# Nanobody variants against a Bacillales flavin reductase like domain-containing protein

Target sequence: MIFKMNEQTARDNYKLLIGSVVPRPIAFVTSVSAEGVVNAAPFSYFNIVNNDPPMLMFSCGRHADGTLKDTARNILANQEFVVHVTDEDNIEAINHTSISAPAHISELTLAGLTAVPGTTVAVPRVQESPVAMECRLAQYVELGKFDAIIGEVLSFYVRDDLIHNGRIDISKLKPVSRLAGSSYSAIGRIFDLDRPVYEDQ

Starting nanobody, numbered sequentially along the chain: QWQLVESGGGLVQAGGSLRLSCTASGFEVKNRTDGWYRQTAGNEREWVAFIFFDESELYADSVKGRFTISRDNAKNTVYLQMNSLKPEDTAVYYCAALVINRNPPSLYWGQGTPVTVSS

Here is the predicted structure of the unmutated complex.
Amino acid sequence: MIFKMNEQTARDNYKLLIGSVVPRPIAFVTSVSAEGVVNAAPFSYFNIVNNDPPMLMFSCGRHADGTLKDTARNILANQEFVVHVTDEDNIEAINHTSISAPAHISELTLAGLTAVPGTTVAVPRVQESPVAMECRLAQYVELGKFDAIIGEVLSFYVRDDLIHNGRIDISKLKPVSRLAGSSYSAIGRIFDLDRPVYEDQ
Amino acid sequence: QWQLVESGGGLVQAGGSLRLSCTASGFEVKNRTDGWYRQTAGNEREWVAFIFFDESELYADSVKGRFTISRDNAKNTVYLQMNSLKPEDTAVYYCAALVINRNPPSLYWGQGTPVTVSS
């Protein structure tokens, strides 16, 4: 079947995208309001977008009335945030942060997650996440109903047992990815391919 | 040149009002978050109010109900209406603008305008 996106509803197009652009890495993002309330939410429109300087990107949707969500407002106010890896051990708690709560209530408290002070940014990291990347805002791009938020990674936390000679052990990390609907996936079969080399003959 | 210039500060008695203005020059940007900060001697700057590019507003608890931030995009000017002023509001007030939709985003500061509230 061939679909022309301008001939379908936004919901039909959304279903095609989120059903085919999988598995999606999850950014669990902490930010702090101007009042000092720690906000936390997961985002699955997320990837690495540069390695020198190191940069991450995630997309943050707006409310139905077009107003900014707390994550975006907090980042615009102080230009700092922390991105965490979601794993098999923390995914249930992270999923609970999706509960809609009053702005003065921290999602970390609701989910039973522990804030730990950052090293470089004023935004705390989550103790239950084995990897945390402290970011400052590098670029903010309006896309329409979503905004692309790009951060430069200033410091990187990783739990000591996950790293050896600068390499992260994927079997111990146990990352979780988002699929369509309410589905997630863990790491399945891992296999290696050699990079082909062009030979001029 | 990108510049922010504050005006409207001065001396006022407690219970009085002042209106601060912050005019941007040298740039034509509609996609920005504007804010007011204040600084007392020996302390770091503290935020007072923000107006975001979606026109939503945020206020520090110490000024809620007394201060109002607004923006006139045609005049490229942000205002802080300060009512029911208290001696604790005495500070140098700075405006700031975060200009987005560019790489890197640019944070600009004004030079500051002093406000003194006498008891």

All structures and binding outcomes here were predicted by computation rather than measured.

## N to G at position 31, L to I at position 98

The binder's N31, in CDR1, grazed target E142, while L98, in CDR3, rested against target L76 and Q79. In this mutant, predicted binding was diminished relative to the start, which remained the working design. No reliable pose emerged, and neither edit could be singled out.

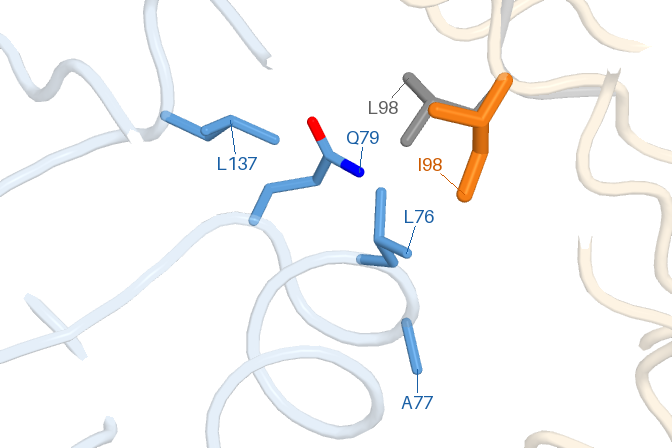
L to I at position 98 near target L76, Q79 and L137, with the old side chain gray, the new one orange and target residues blue. In every panel, a dashed line is a polar contact in that particular model; the text follows the consensus of the predictions, so the two can differ.

## D to L at position 54

D54, in CDR2, lay against target L68 and hydrogen-bonded to its backbone. The leucine mutant was classified as strongly affinity-reducing in the prediction. Its placement was uncertain, but a leucine side chain cannot make that hydrogen bond, which may explain the loss.

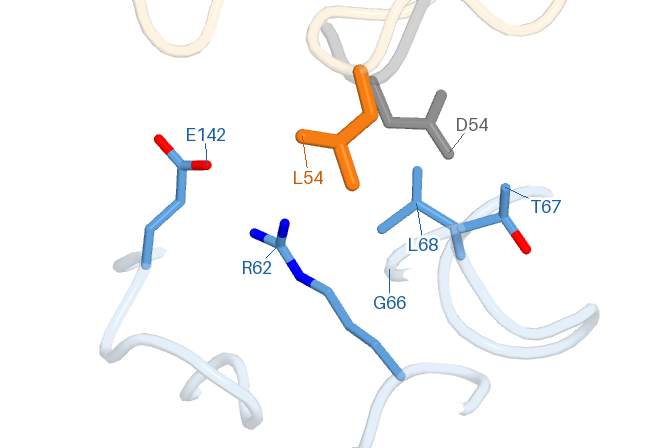
D to L at position 54, overlaid on the earlier pose near target T67 and L68.

## N to D at position 31, D to G at position 54

These edits replaced the binder residues that brushed target E142 and bonded to the backbone of target L68. With both, predicted binding came out weaker than for the working design. There was no dependable pose. Losing the D54 side chain or bringing an acid near E142 could each have contributed.

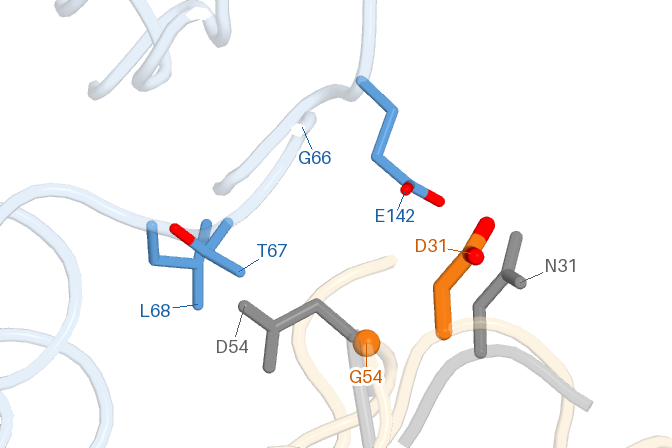
N to D at position 31 and D to G at position 54, overlaid on the earlier pose near target L68 and E142.

## L to F at position 98, P to R at position 104

In CDR3, L98 contacted target L76 and Q79, and P104 only just reached target A138. The pair rendered the modelled binder much less sticky toward the target. Without a trustworthy pose, extra bulk at 98 and a loop loosened by losing proline were only possible explanations.

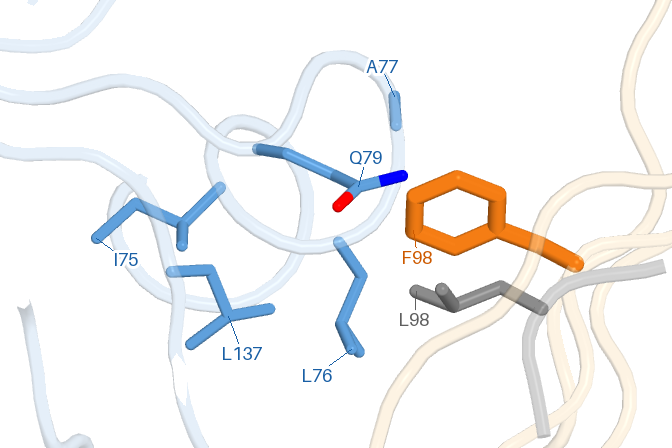
L to F at position 98 beside target L76, Q79 and L137.

## S to G at position 56, N to D at position 103

S56, in CDR2, skimmed target R73, while N103, in CDR3, leaned on target Q139. Predicted target binding was greatly diminished. The complex could not be placed reliably, so contacts offered no explanation.

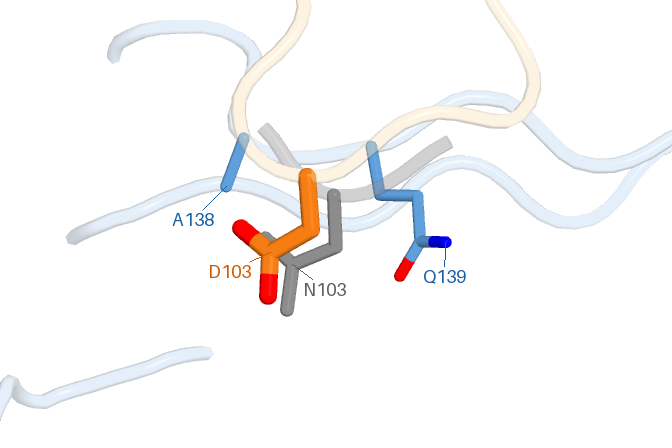
N to D at position 103 beside target A138 and Q139.

## N to R at position 31, N to F at position 101

Binder N31 hardly met target E142, but N101, in CDR3, hydrogen-bonded to both its side chain and its backbone. N101 also paired backbone to backbone with target Y140. The computed classification was strongly affinity-reducing. No convincing pose resulted. Losing the amide at 101 was a plausible cause, though this mutant did not isolate it.

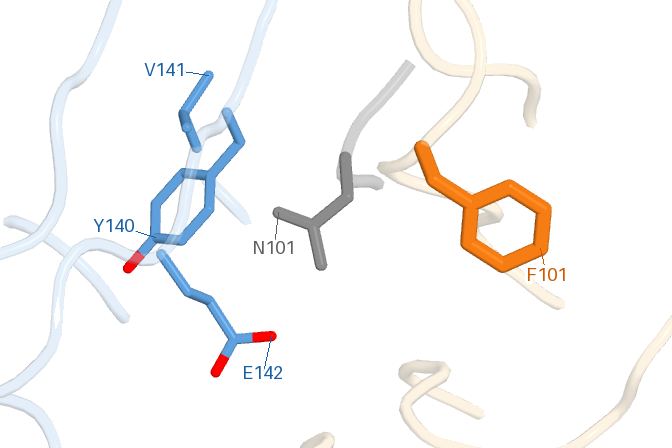
N to F at position 101 beside target Y140, V141 and E142.

## F to R at position 53, D to G at position 54

F53, in CDR2, nestled among target L68, L76, Y140 and E142, while binder D54 held the L68 backbone. With these edits, predicted binding came out far weaker than for the working design. The pose was unresolved. The other mutant with glycine at 54 had lost less, hinting that arginine suited this largely nonpolar patch poorly.

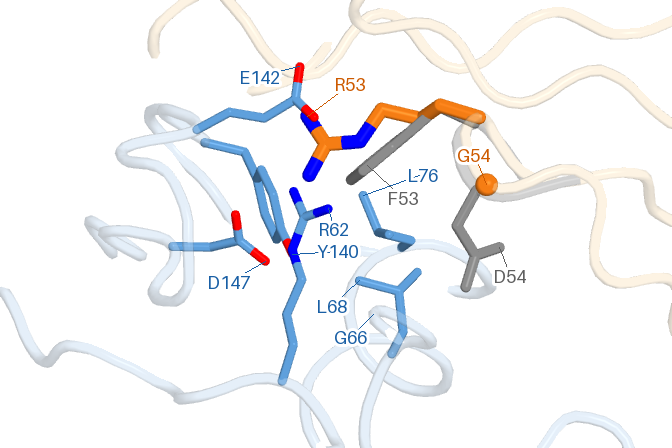
F to R at position 53 and D to G at position 54, overlaid on the earlier pose near target L68, L76, Y140 and E142.

## L to E at position 98, R to Y at position 102

Binder L98 sat against target L76 and Q79, and R102, also in CDR3, lightly touched target A138 and Q139. Together the edits made the binder far less sticky in the prediction. No firm pose was available, but placing a charge against the nonpolar L76 may have contributed.

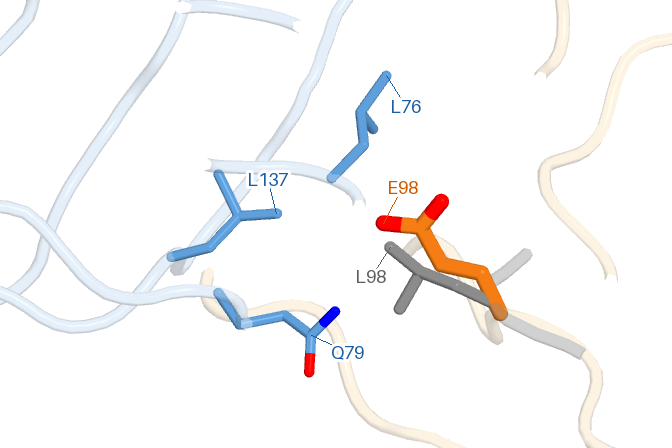
L to E at position 98, overlaid on the earlier pose near target L76, Q79 and L137.

## N to Y at position 101

This edit changed only binder N101, the hydrogen-bonding partner of target Y140 and E142. Modelled binding was sharply diminished. The geometry was uncertain, but both mutants with a ring here fared badly, suggesting that this target strand favored a small polar side chain.

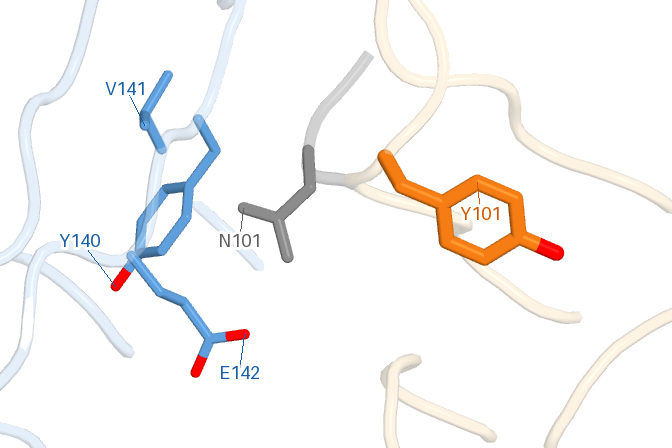
N to Y at position 101 beside target Y140, V141 and E142.

## S to V at position 56

Binder S56 made only glancing contact with target R73. The valine mutant was classified as strongly affinity-enhancing in the prediction and became the working design.

V56 settled against target T67 and R73. Elsewhere, binder F52 gained contact with target A77, and binder D54 formed a salt bridge with R73. Valine may have supported the nonpolar stem of the arginine, holding its charged tip within reach of D54.

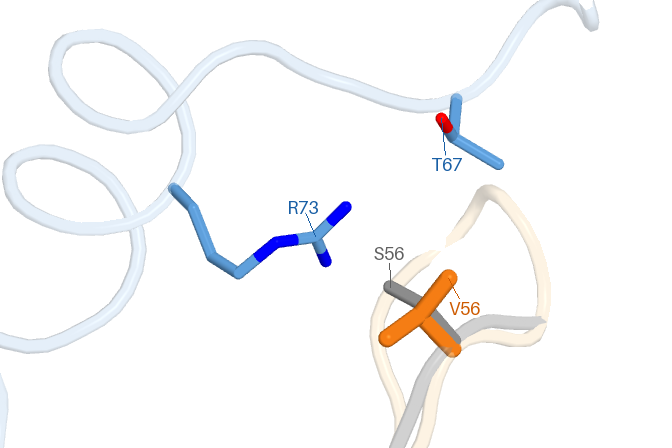
S to V at position 56 beside target T67 and R73.

## V to L at position 56

The binder's new V56 touched target T67 and R73. With leucine, predicted binding came out weaker than for the working design, so valine stayed. L56 kept the R73 contact but lost T67, suggesting that valine's compact, branched shape mattered as well as its hydrophobicity.

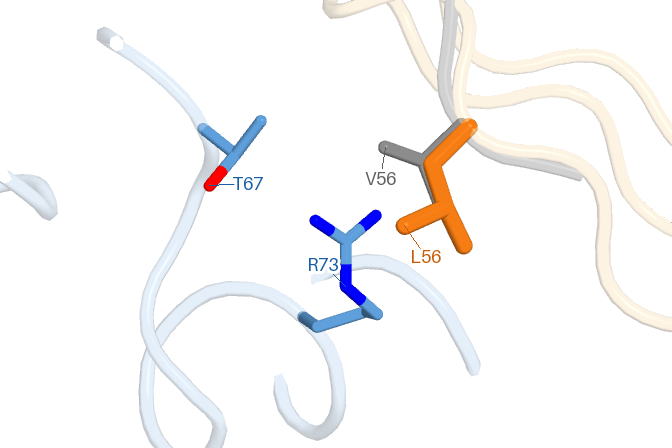
V to L at position 56 beside target T67 and R73.

## L to S at position 98

Binder L98 still lay against target L76 and Q79. Serine rendered the modelled binder much less sticky. S98 hydrogen-bonded to Q79 but gave up the packing. Binder L58 also lost contact with target E35, and binder N101 lost its bond to the target E142 side chain. The new polar contact apparently could not replace leucine's nonpolar surface.

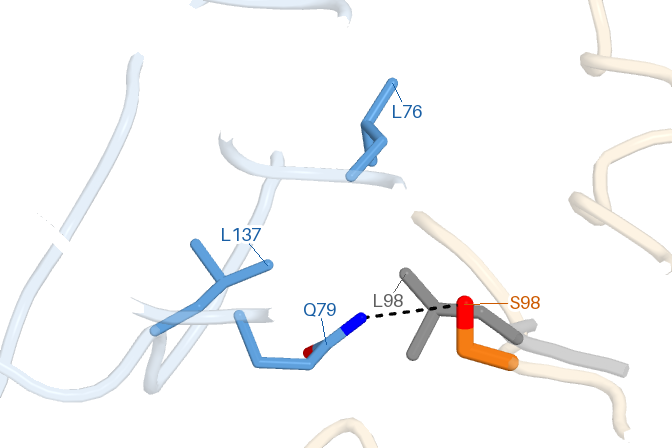
L to S at position 98 beside target L76, Q79 and L137.

## F to L at position 52

F52, in CDR2, spanned target R73, L76 and A77. In the leucine mutant, predicted binding was greatly diminished. No credible pose emerged, although a broad, flat ring plausibly covered this helix face better than leucine could.

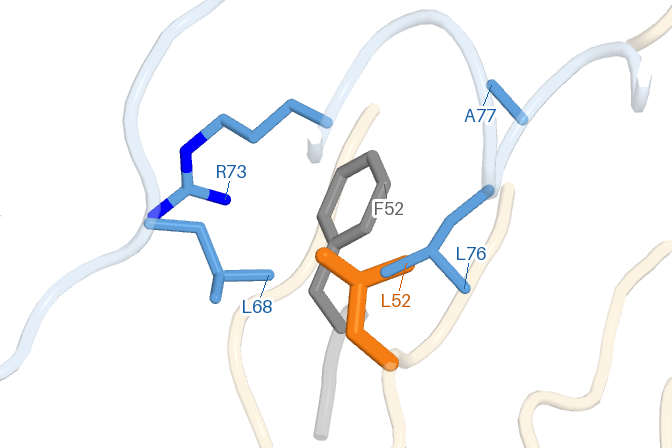
F to L at position 52 beside target R73, L76 and A77.

## L to F at position 98

Phenylalanine, this time alone, replaced the binder leucine that met target L76 and Q79. The computed classification was strongly affinity-reducing. F98 kept both contacts and reached target L137, while binder L58 lost target E35. The local contacts did not explain the drop, though the larger ring may have shifted how the binder sat.

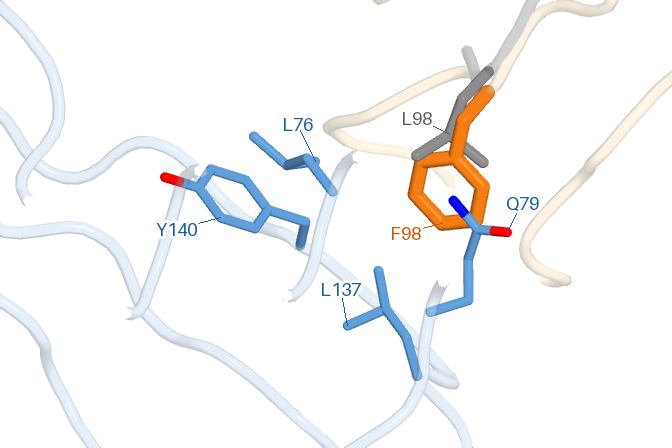
L to F at position 98 beside target L76, Q79, L137 and Y140.

## N to K at position 31

Binder N31 scarcely reached target E142. With lysine, predicted binding came out about equal to that of the working design, and the edit was not kept. K31 lay against E142 and formed a salt bridge, whose benefit may have been offset by the cost of shedding water and ordering a flexible side chain.

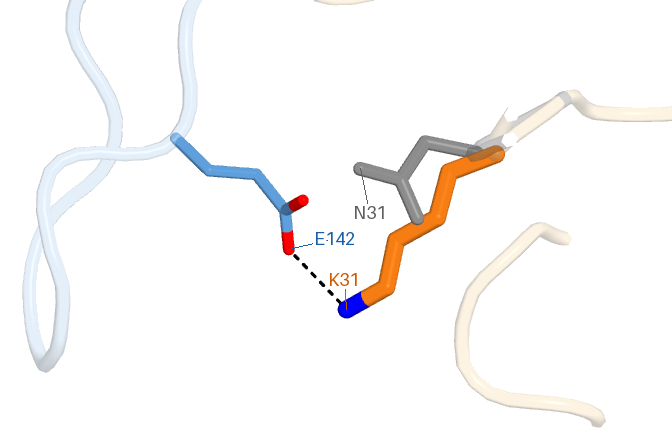
N to K at position 31 beside target E142.

## N to E at position 103

Binder N103 rested on target Q139. Glutamate left the modelled binder far less sticky toward the target. E103 still touched Q139, so the contacts gave no clear reason. The earlier mutant carrying aspartate here also fared badly, consistent with negative charge being unwelcome.

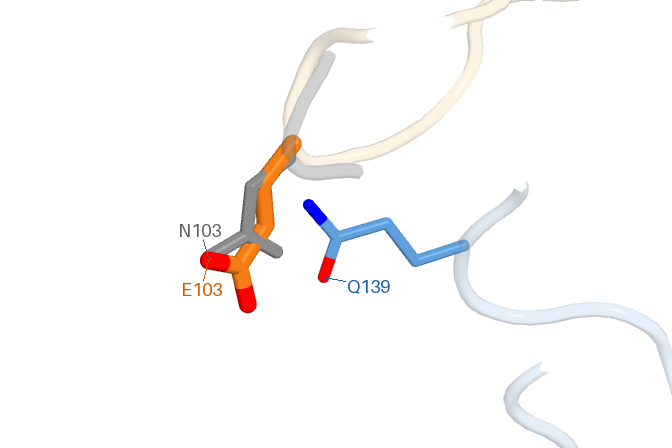
N to E at position 103 beside target Q139.

## N to T at position 31, P to S at position 105

Binder N31 grazed target E142, and P105, in CDR3, sat against target A138 and Q139. Predicted target binding was enhanced, and both edits entered the working design.

T31 still only brushed E142. S105 kept the Q139 contact, paired backbone to backbone with A138 and hydrogen-bonded to the backbone of target Y140. Serine has a backbone NH and a hydroxyl that proline lacks, making it the likelier contributor, but neither edit was tested alone.

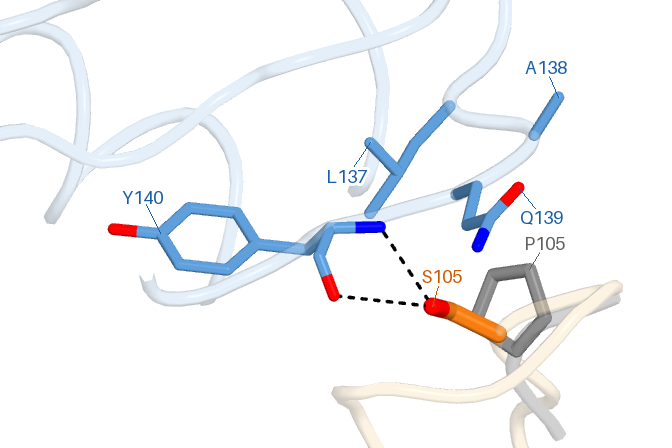
P to S at position 105 beside target A138, Q139 and Y140.

## The final design and what the predictions favored

The best design combined N to T at position 31, S to V at position 56 and P to S at position 105. Its predicted binding was far stronger than that of the start, and its interface was modelled with confidence.

Final sequence: QWQLVESGGGLVQAGGSLRLSCTASGFEVKTRTDGWYRQTAGNEREWVAFIFFDEVELYADSVKGRFTISRDNAKNTVYLQMNSLKPEDTAVYYCAALVINRNPSSLYWGQGTPVTVSS

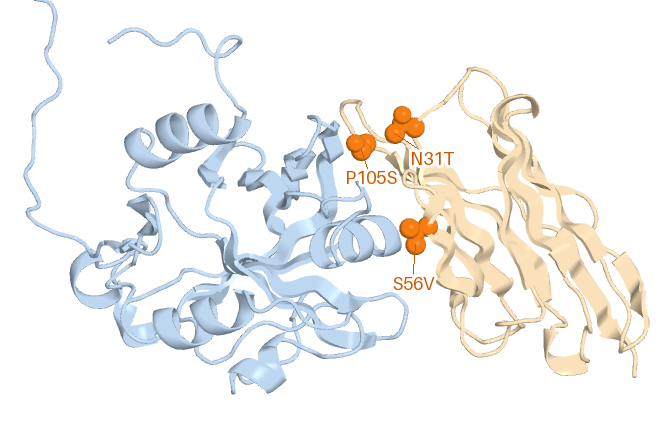
The final complex, with the target pale blue, the binder pale orange and side chains that differ from the start as orange spheres.

Against the target helix bearing R73, L76 and A77 and the nearby L68 loop, the predictions favored a mostly nonpolar CDR2. That meant aromatic rings at 52 and 53 and a compact valine at 56, with aspartate at 54 bonding to the L68 backbone and pairing with R73. Binder W47 and F50 extended the interface to target A34 but were never varied.

Along the target strand from L137 to E142, they favored small polar CDR3 residues: asparagine at 101 and serine at 105 for hydrogen bonds, and a neutral asparagine at 103. The untested binder I100 lay against Y140 and E142. Leucine fitted best at 98, between helix and strand, while position 31 appeared more tolerant.

The predictions argued against resizing the side chain at 98 or making it polar, against rings at 101 and acids at 103, and against giving up binder F52, F53 or D54. An added contact was not enough by itself, as the binder's K31 and F98 showed.